# Nanobody substitutions against an Amoebophrya Roadblock/LAMTOR2 protein

Target sequence: MTDIFTYMDKLVAETDGLRSIAVADRDGVAVLRAPQAANLQMSDLQSEQILTTIFSLTTDQTTKVKLLGNCRSICLMHDDATVLQGNFGPLVITLNAQRQCHIAELTEVLQDLKEVLSQAKEVIAREIDNW

Starting nanobody (VHH): QVQLVESGGGLVQAGGSLKVSCAASGRDISLHTLAWFRQAPGKEREFVSGILWEDLTLYADSVKGRFTISRDNTKNTVSLQMDSLKPEDTAVYYCAANKRGRYRIFRASKYDYWGQGTQVTVSS

In silico complex, binder last:
Amino acid sequence: MTDIFTYMDKLVAETDGLRSIAVADRDGVAVLRAPQAANLQMSDLQSEQILTTIFSLTTDQTTKVKLLGNCRSICLMHDDATVLQGNFGPLVITLNAQRQCHIAELTEVLQDLKEVLSQAKEVIAREIDNW
Amino acid sequence: QVQLVESGGGLVQAGGSLKVSCAASGRDISLHTLAWFRQAPGKEREFVSGILWEDLTLYADSVKGRFTISRDNTKNTVSLQMDSLKPEDTAVYYCAANKRGRYRIFRASKYDYWGQGTQVTVSS
Repeated sequence: MTDIFTYMDKLVAETDGLRSIAVADRDGVAVLRAPQAANLQMSDLQSEQILTTIFSLTTDQTTKVKLLGNCRSICLMHDDATVLQGNFGPLVITLNAQRQCHIAELTEVLQDLKEVLSQAKEVIAREIDNW
Repeated sequence: QVQLVESGGGLVQAGGSLKVSCAASGRDISLHTLAWFRQAPGKEREFVSGILWEDLTLYADSVKGRFTISRDNTKNTVSLQMDSLKPEDTAVYYCAANKRGRYRIFRASKYDYWGQGTQVTVSS
């Protein structure tokens, strides 16, 4: 019955290489997270907040390149991870994946998740005023 | 093997209504991810509507407010009520299903099982 949370857990489980999804506010506080039952350490939570802040600052700066329009997403390619981030209204979606996970697959997951969240906004809107 | 059978297509005038249905039978099918796609001549199949779990109905932007998806568990069927039809809705409508556990609902390439399709034609 908790359809959006189960959907996100299954999306992680069924996407090879995807470790986690976080949907966070501007301050980096997660509104939704998958897997829900993860054994999160403080360093994991700090990383989520840092990544969300990086997205906000980076998109603010890159949007200043006026001929390119708004920056819609960022891909961060680290030694041990591939991170794909995008907007969802006032929220930031962060996909954390294994290094070798294909960007094209992560992009599809991001788009599919945005569409599901958009149509399930009643659950999210109770947490965020702009939905 | 999974078998999907669509019914209910036909010719209707713009502004009219039509209901298409999909009956699912076979083993190892989950009705949690049963969806409708459509394909107009010269175009790719596009997502129309689907049900994710029992509570979440999903619609393409082009049909929101006009189409309603519903399920009848006693008949193992999923139906699509199409109101305020437009000529742009003319297409072959396909029912699609995933294997148990799949949740990538919007992309035709993620579906393993398809019906034969039912033609919906909307005249002006």

The target was a Roadblock/LAMTOR2 domain-containing protein from an unclassified Amoebophrya, possibly just one domain of it. The site was mostly helical, combining the target's N-terminal stretch, including Y7, K10, L11 and E14, with an acid-rich stretch from E105 to Q119. The nanobody approached mainly through CDR2 and CDR3. Numbering is sequential along each chain and follows no antibody scheme.

All structures and binding effects here came from computation, not measurement. Each round was compared with the reference, the best design up to that point.

## Round 1: R107F

R107 in CDR3 lay against target E108 and formed a salt bridge with D112. With phenylalanine there, predicted affinity fell. The variant could not be placed reliably, but an uncharged ring was probably a poor partner for these acids.

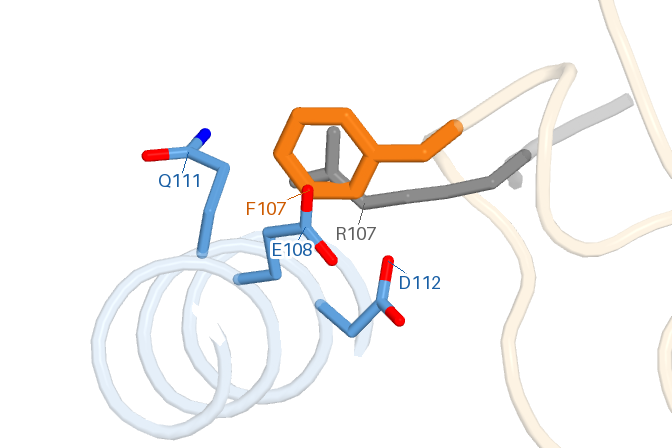
R107F near target E108, Q111 and D112, with the old side chain gray, the new one orange and target residues blue, as in all close-ups. Dashes in these pictures mark polar contacts in a single prediction; some don't hold up in repeat predictions, and the text doesn't count them.

## Round 2: R104K

R104 in CDR3 rested on target L11 and made salt bridges with E105, E108 and D112. The modelled interface deteriorated with lysine, leaving the pose uncertain. Positive charge alone seemed insufficient: arginine's broad guanidinium group can engage several carboxylates more readily than lysine's single amine.

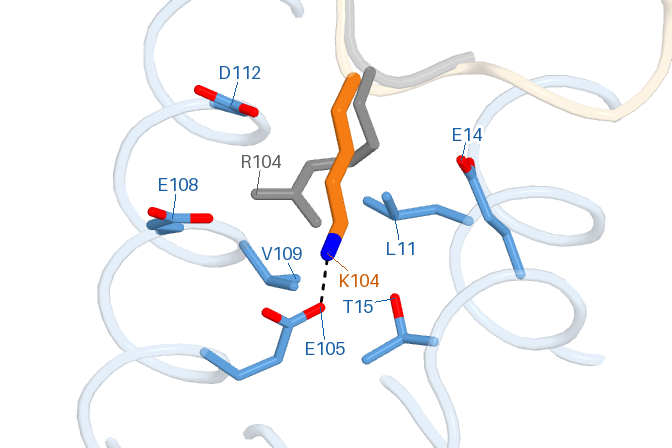
R104K with target L11, E14, T15, E105, E108, V109 and D112.

## Round 3: Y59F+R104Y

Y59 in CDR2 hydrogen-bonded through its backbone to target Q119, while R104 held the acidic cluster. Predicted affinity dropped for the pair, and no dependable pose emerged. Losing the arginine was the likelier cause, since phenylalanine keeps the same backbone groups, but the two effects were not separated.

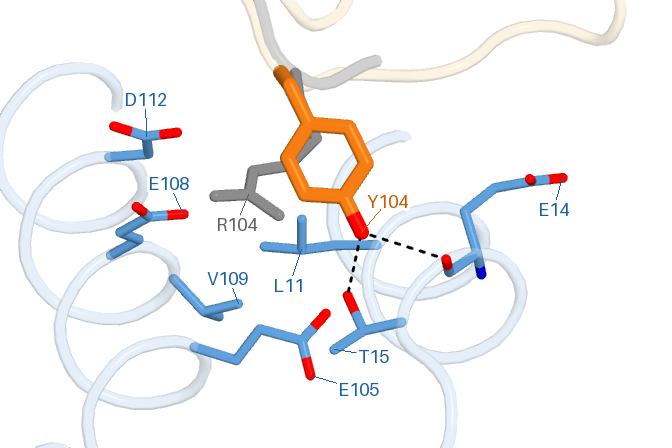
R104Y beside target L11, E14, T15, E105, E108, V109 and D112.

## Round 4: R104N

Asparagine replaced the arginine that spanned target L11 and the acids. Predicted affinity fell sharply. The binding geometry was unresolved, though a short, neutral amide presumably offered neither the reach nor the charge for this cluster.

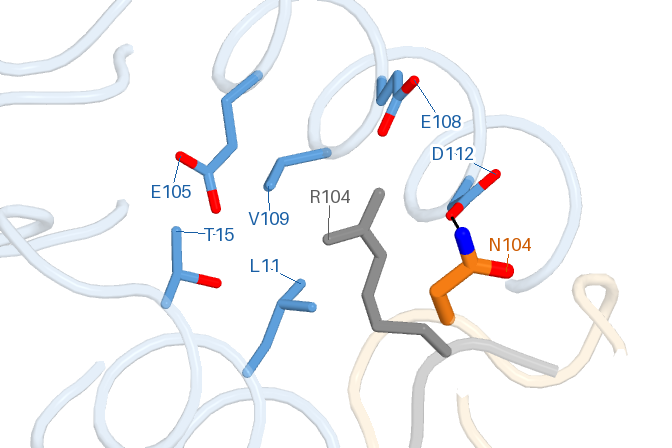
R104N among target L11, T15, E105, E108, V109 and D112.

## Round 5: D55M+Y103E

D55 in CDR2 sat near the like charge of target D3. Y103 in CDR3 leaned on target Y7 and K10, with a backbone hydrogen bond to E14. Together, the substitutions made the modelled interface deteriorate badly, with no trustworthy pose. A glutamate close to target E14 may have outweighed any relief near D3, although neither substitution was tested alone.

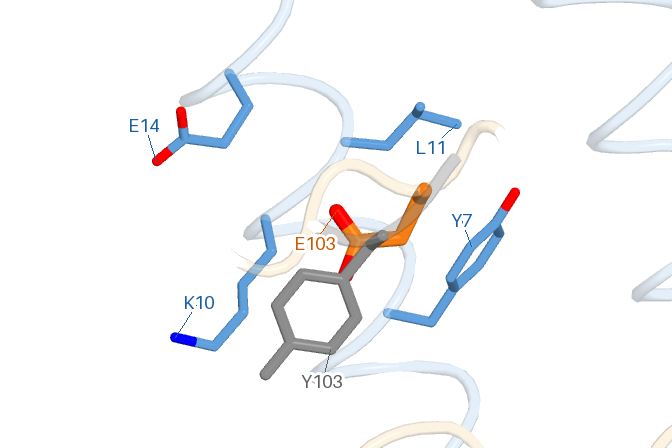
Y103E with target Y7, K10, L11 and E14.

## Round 6: R104E

This substitution reversed the charge of the residue paired with target E105, E108 and D112. A large fall in predicted affinity followed. The model gave no reliable placement; repulsion between carboxylates was the natural explanation.

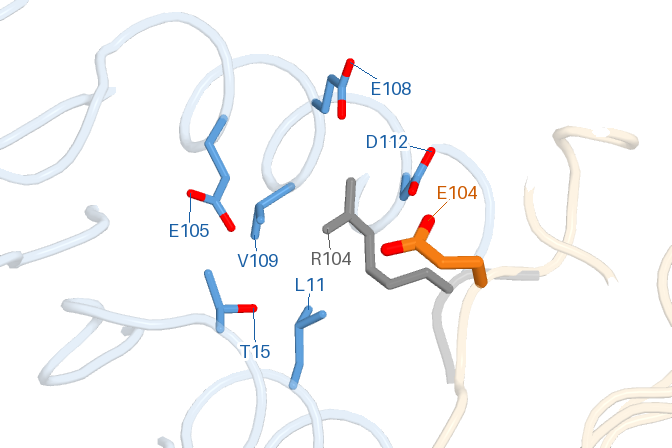
R104E near target L11, T15, E105, E108, V109 and D112.

## Round 7: Y103V

Valine replaced the CDR3 tyrosine that lay against target Y7 and K10 and bonded through its backbone to E14. The modelled interface improved greatly, and this became the reference. V103 kept those contacts and added target L11. In CDR2, W53 gained target K10 and L58 gained V116, while L56 left A120. A compact hydrophobic side chain apparently fitted this patch better than the large ring.

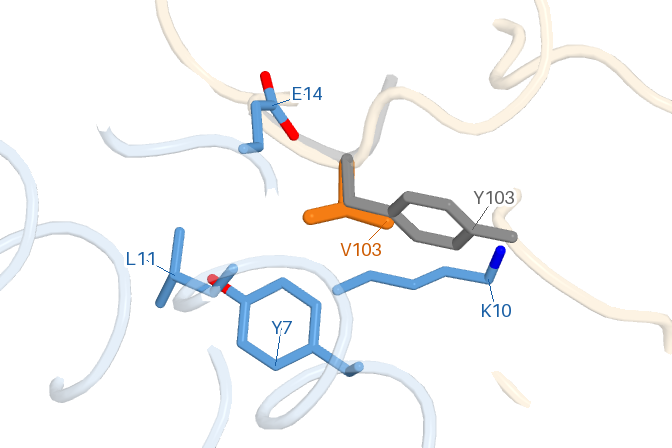
Y103V against target Y7, K10, L11 and E14.

## Round 8: I105Y

The nanobody's I105, in CDR3, had no consistent contact with the target. Tyrosine there lowered predicted affinity steeply. It reached target Y7, but W53 exchanged target T6 and K10 for I4, and L58 lost V116 while L56 regained A120. The added bulk seemed to disturb the seating of CDR2.

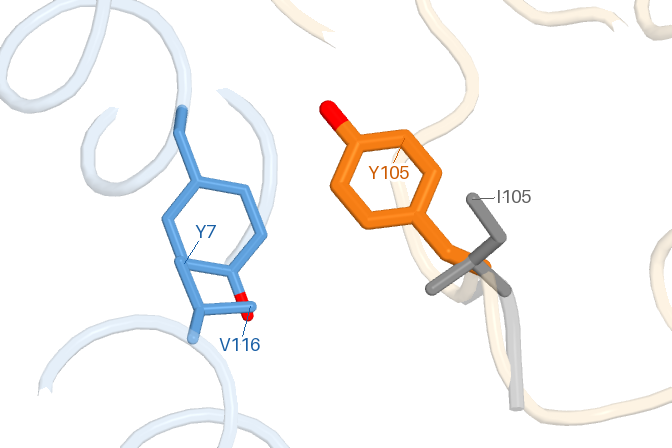
I105Y with target Y7 and V116.

## Round 9: F106Y

F106 in CDR3 lay across target D112, E115 and V116. Adding a hydroxyl caused a major deterioration of the modelled interface, and the pose became uncertain. Crowding or burial of the hydroxyl was possible, but the contacts did not explain so large an effect.

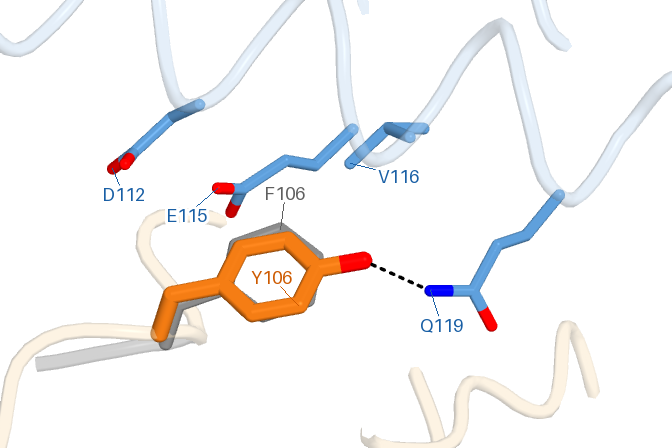
F106Y beside target D112, E115, V116 and Q119.

## Round 10: G101F

G101 in CDR3 only grazed target K10 and E14. Predicted affinity declined with phenylalanine, even though the ring settled against K10. A bulky nonpolar group may have suited this charged edge poorly.

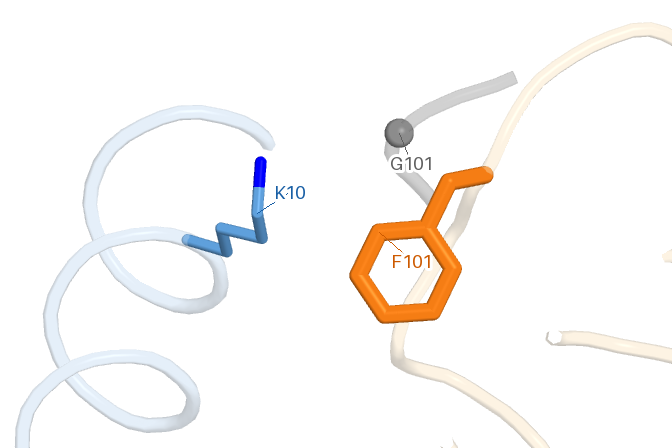
G101F next to target K10.

## Round 11: Y59I

Y59 met target Q119 through a backbone hydrogen bond. With isoleucine, predicted affinity was essentially unchanged, and the reference was retained. The bond survived, although framework K64 lost contact with Q119. The backbone appeared to matter more here than the ring.

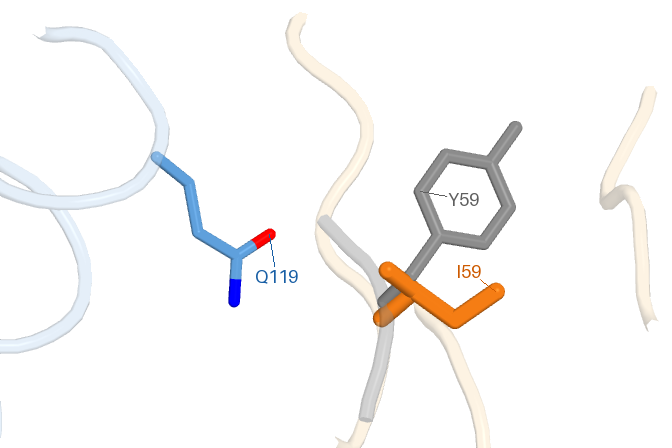
Y59I with target Q119.

## Round 12: L52I+L58A

In CDR2, L52 touched target Y7, and L58 covered V116 and Q119. The modelled interface deteriorated severely, and the nanobody could not be positioned with confidence. Altered branching at 52, lost hydrophobic surface at 58, or both could have been responsible.

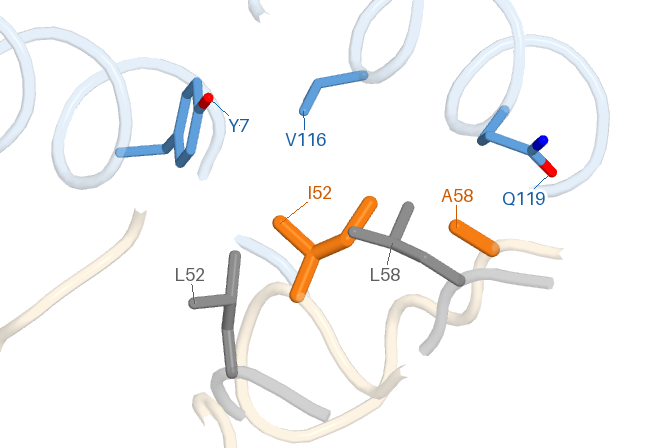
L52I+L58A near target Y7, V116 and Q119.

## Round 13: G101D+F106R

G101 skimmed target K10 and E14, while F106 rested on D112, E115 and V116. Predicted affinity rose, making this pair part of the reference. D101 formed a salt bridge and a backbone hydrogen bond with target K10. R106 lay along target E108, Q111 and D112, with salt bridges to D112 and E115.

CDR2 shifted too: L56 picked up target Y7, V116 and Q119, L58 left V116 and Q119, and Y59 lost its bond to Q119. Matching charges on both sides of the site plausibly helped, but neither substitution could be credited alone.

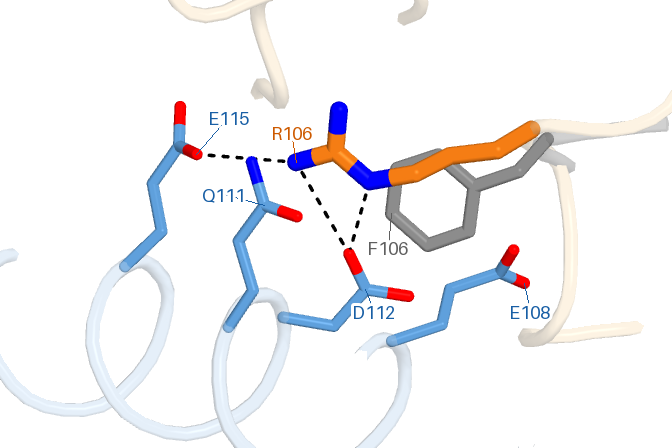
F106R with target E108, Q111, D112 and E115, the old binder laid onto the new pose.

## Round 14: L58I+V103Y

L58 now sat against target D112 and E115, and V103 contacted Y7, K10, L11 and E14. Predicted affinity plunged with the two substitutions, and no credible pose was found. Restoring tyrosine undid the gain-producing change of round 7 and probably contributed, though isoleucine at 58 may also have hurt.

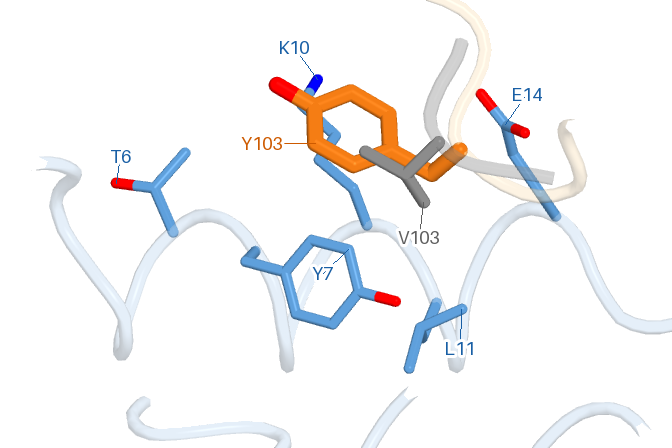
V103Y with target T6, Y7, K10, L11 and E14.

## Round 15: W53L

W53 in CDR2 touched target T2, Y7 and K10. Leucine improved the modelled interface and was carried into the reference. L53 kept Y7 and K10 while giving up T2. The smaller side chain may have fitted more easily, though the contacts alone did not account for the gain.

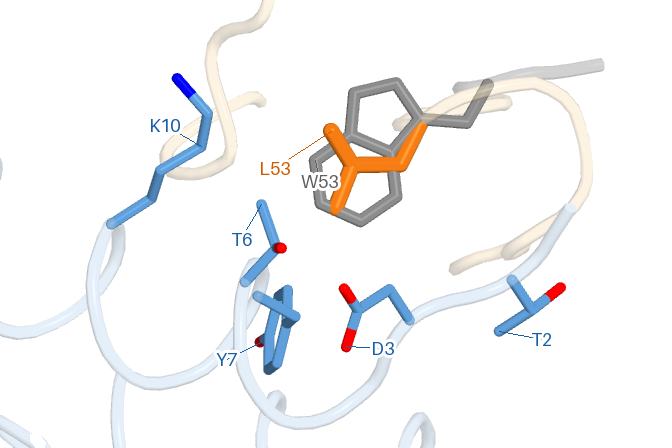
W53L near target T2, D3, T6, Y7 and K10.

## Round 16: I105Y

In the updated reference, the nanobody's I105 still lacked a lasting target contact. Tyrosine produced a large drop in predicted affinity. This time the ring met target D112. In the nanobody, L52 and L56 lost target Y7, T57 lost a hydrogen bond to Q119, and framework D61 approached the like charge of E115. New contacts from D55 to target M1 and T2 did not compensate. As in round 8, the ring seemed to displace CDR2.

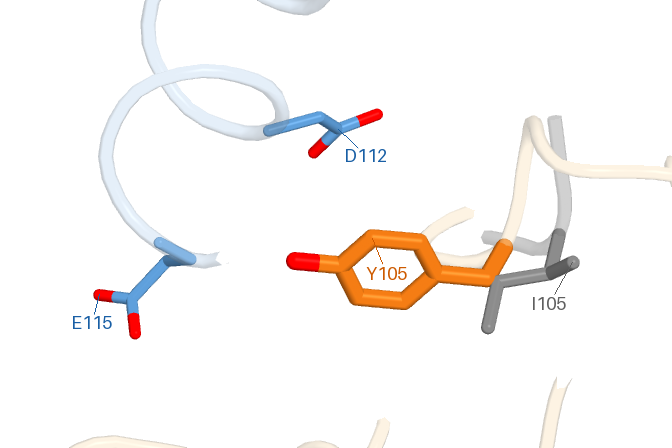
I105Y beside target D112 and E115.

## The resulting design

The best design was the reference from round 15, carrying W53L+G101D+Y103V+F106R. Its predicted affinity was far above that of the start, and its interface was modelled with confidence.

Final sequence: QVQLVESGGGLVQAGGSLKVSCAASGRDISLHTLAWFRQAPGKEREFVSGILLEDLTLYADSVKGRFTISRDNTKNTVSLQMDSLKPEDTAVYYCAANKRDRVRIRRASKYDYWGQGTQVTVSS

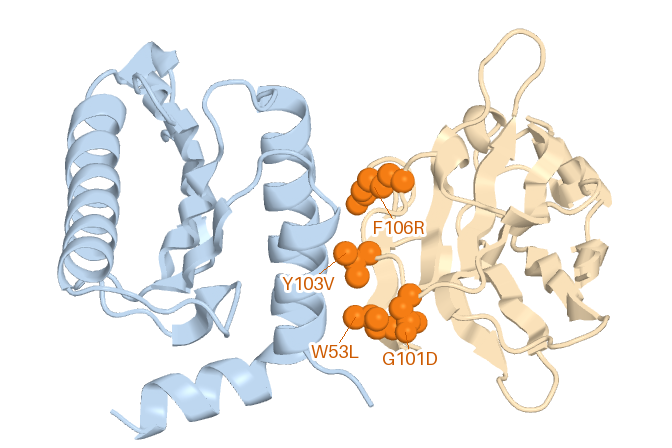
The whole final complex, with the target pale blue, the binder pale orange and side chains that differ from the start as orange spheres.

## What the predictions favored

The predictions favored arginines in CDR3 facing the target's acids. In the final model, R104 paired with target E105 and E108, hydrogen-bonded to T15 and the E14 region, and touched V109. R106 paired with target D112 and E115, and R107 with E105. Every variant replacing R104 fared worse, even with lysine, as did phenylalanine at 107. Framework K64 added a salt bridge to target E115.

Around target Y7, K10 and L11, modest aliphatic side chains were preferred: valine at nanobody position 103 and leucine at 53, alongside L52 and L56. Aspartate at 101 suited the edge by target K10, though it was tested only with R106 and kept just its backbone bond in the final model. CDR2 also held target Q119 through L56 and T57, and E115 through L58 and the Y59 backbone.

The models argued against removing or reversing positive charge at the acidic cluster, and against the aromatic options tried at nanobody positions 101, 103 and 105, as well as tyrosine at 106. Paired results advised caution with L52 and L58. A new contact from a large ring was not enough to raise predicted affinity; matched charges and compact hydrophobic side chains did better.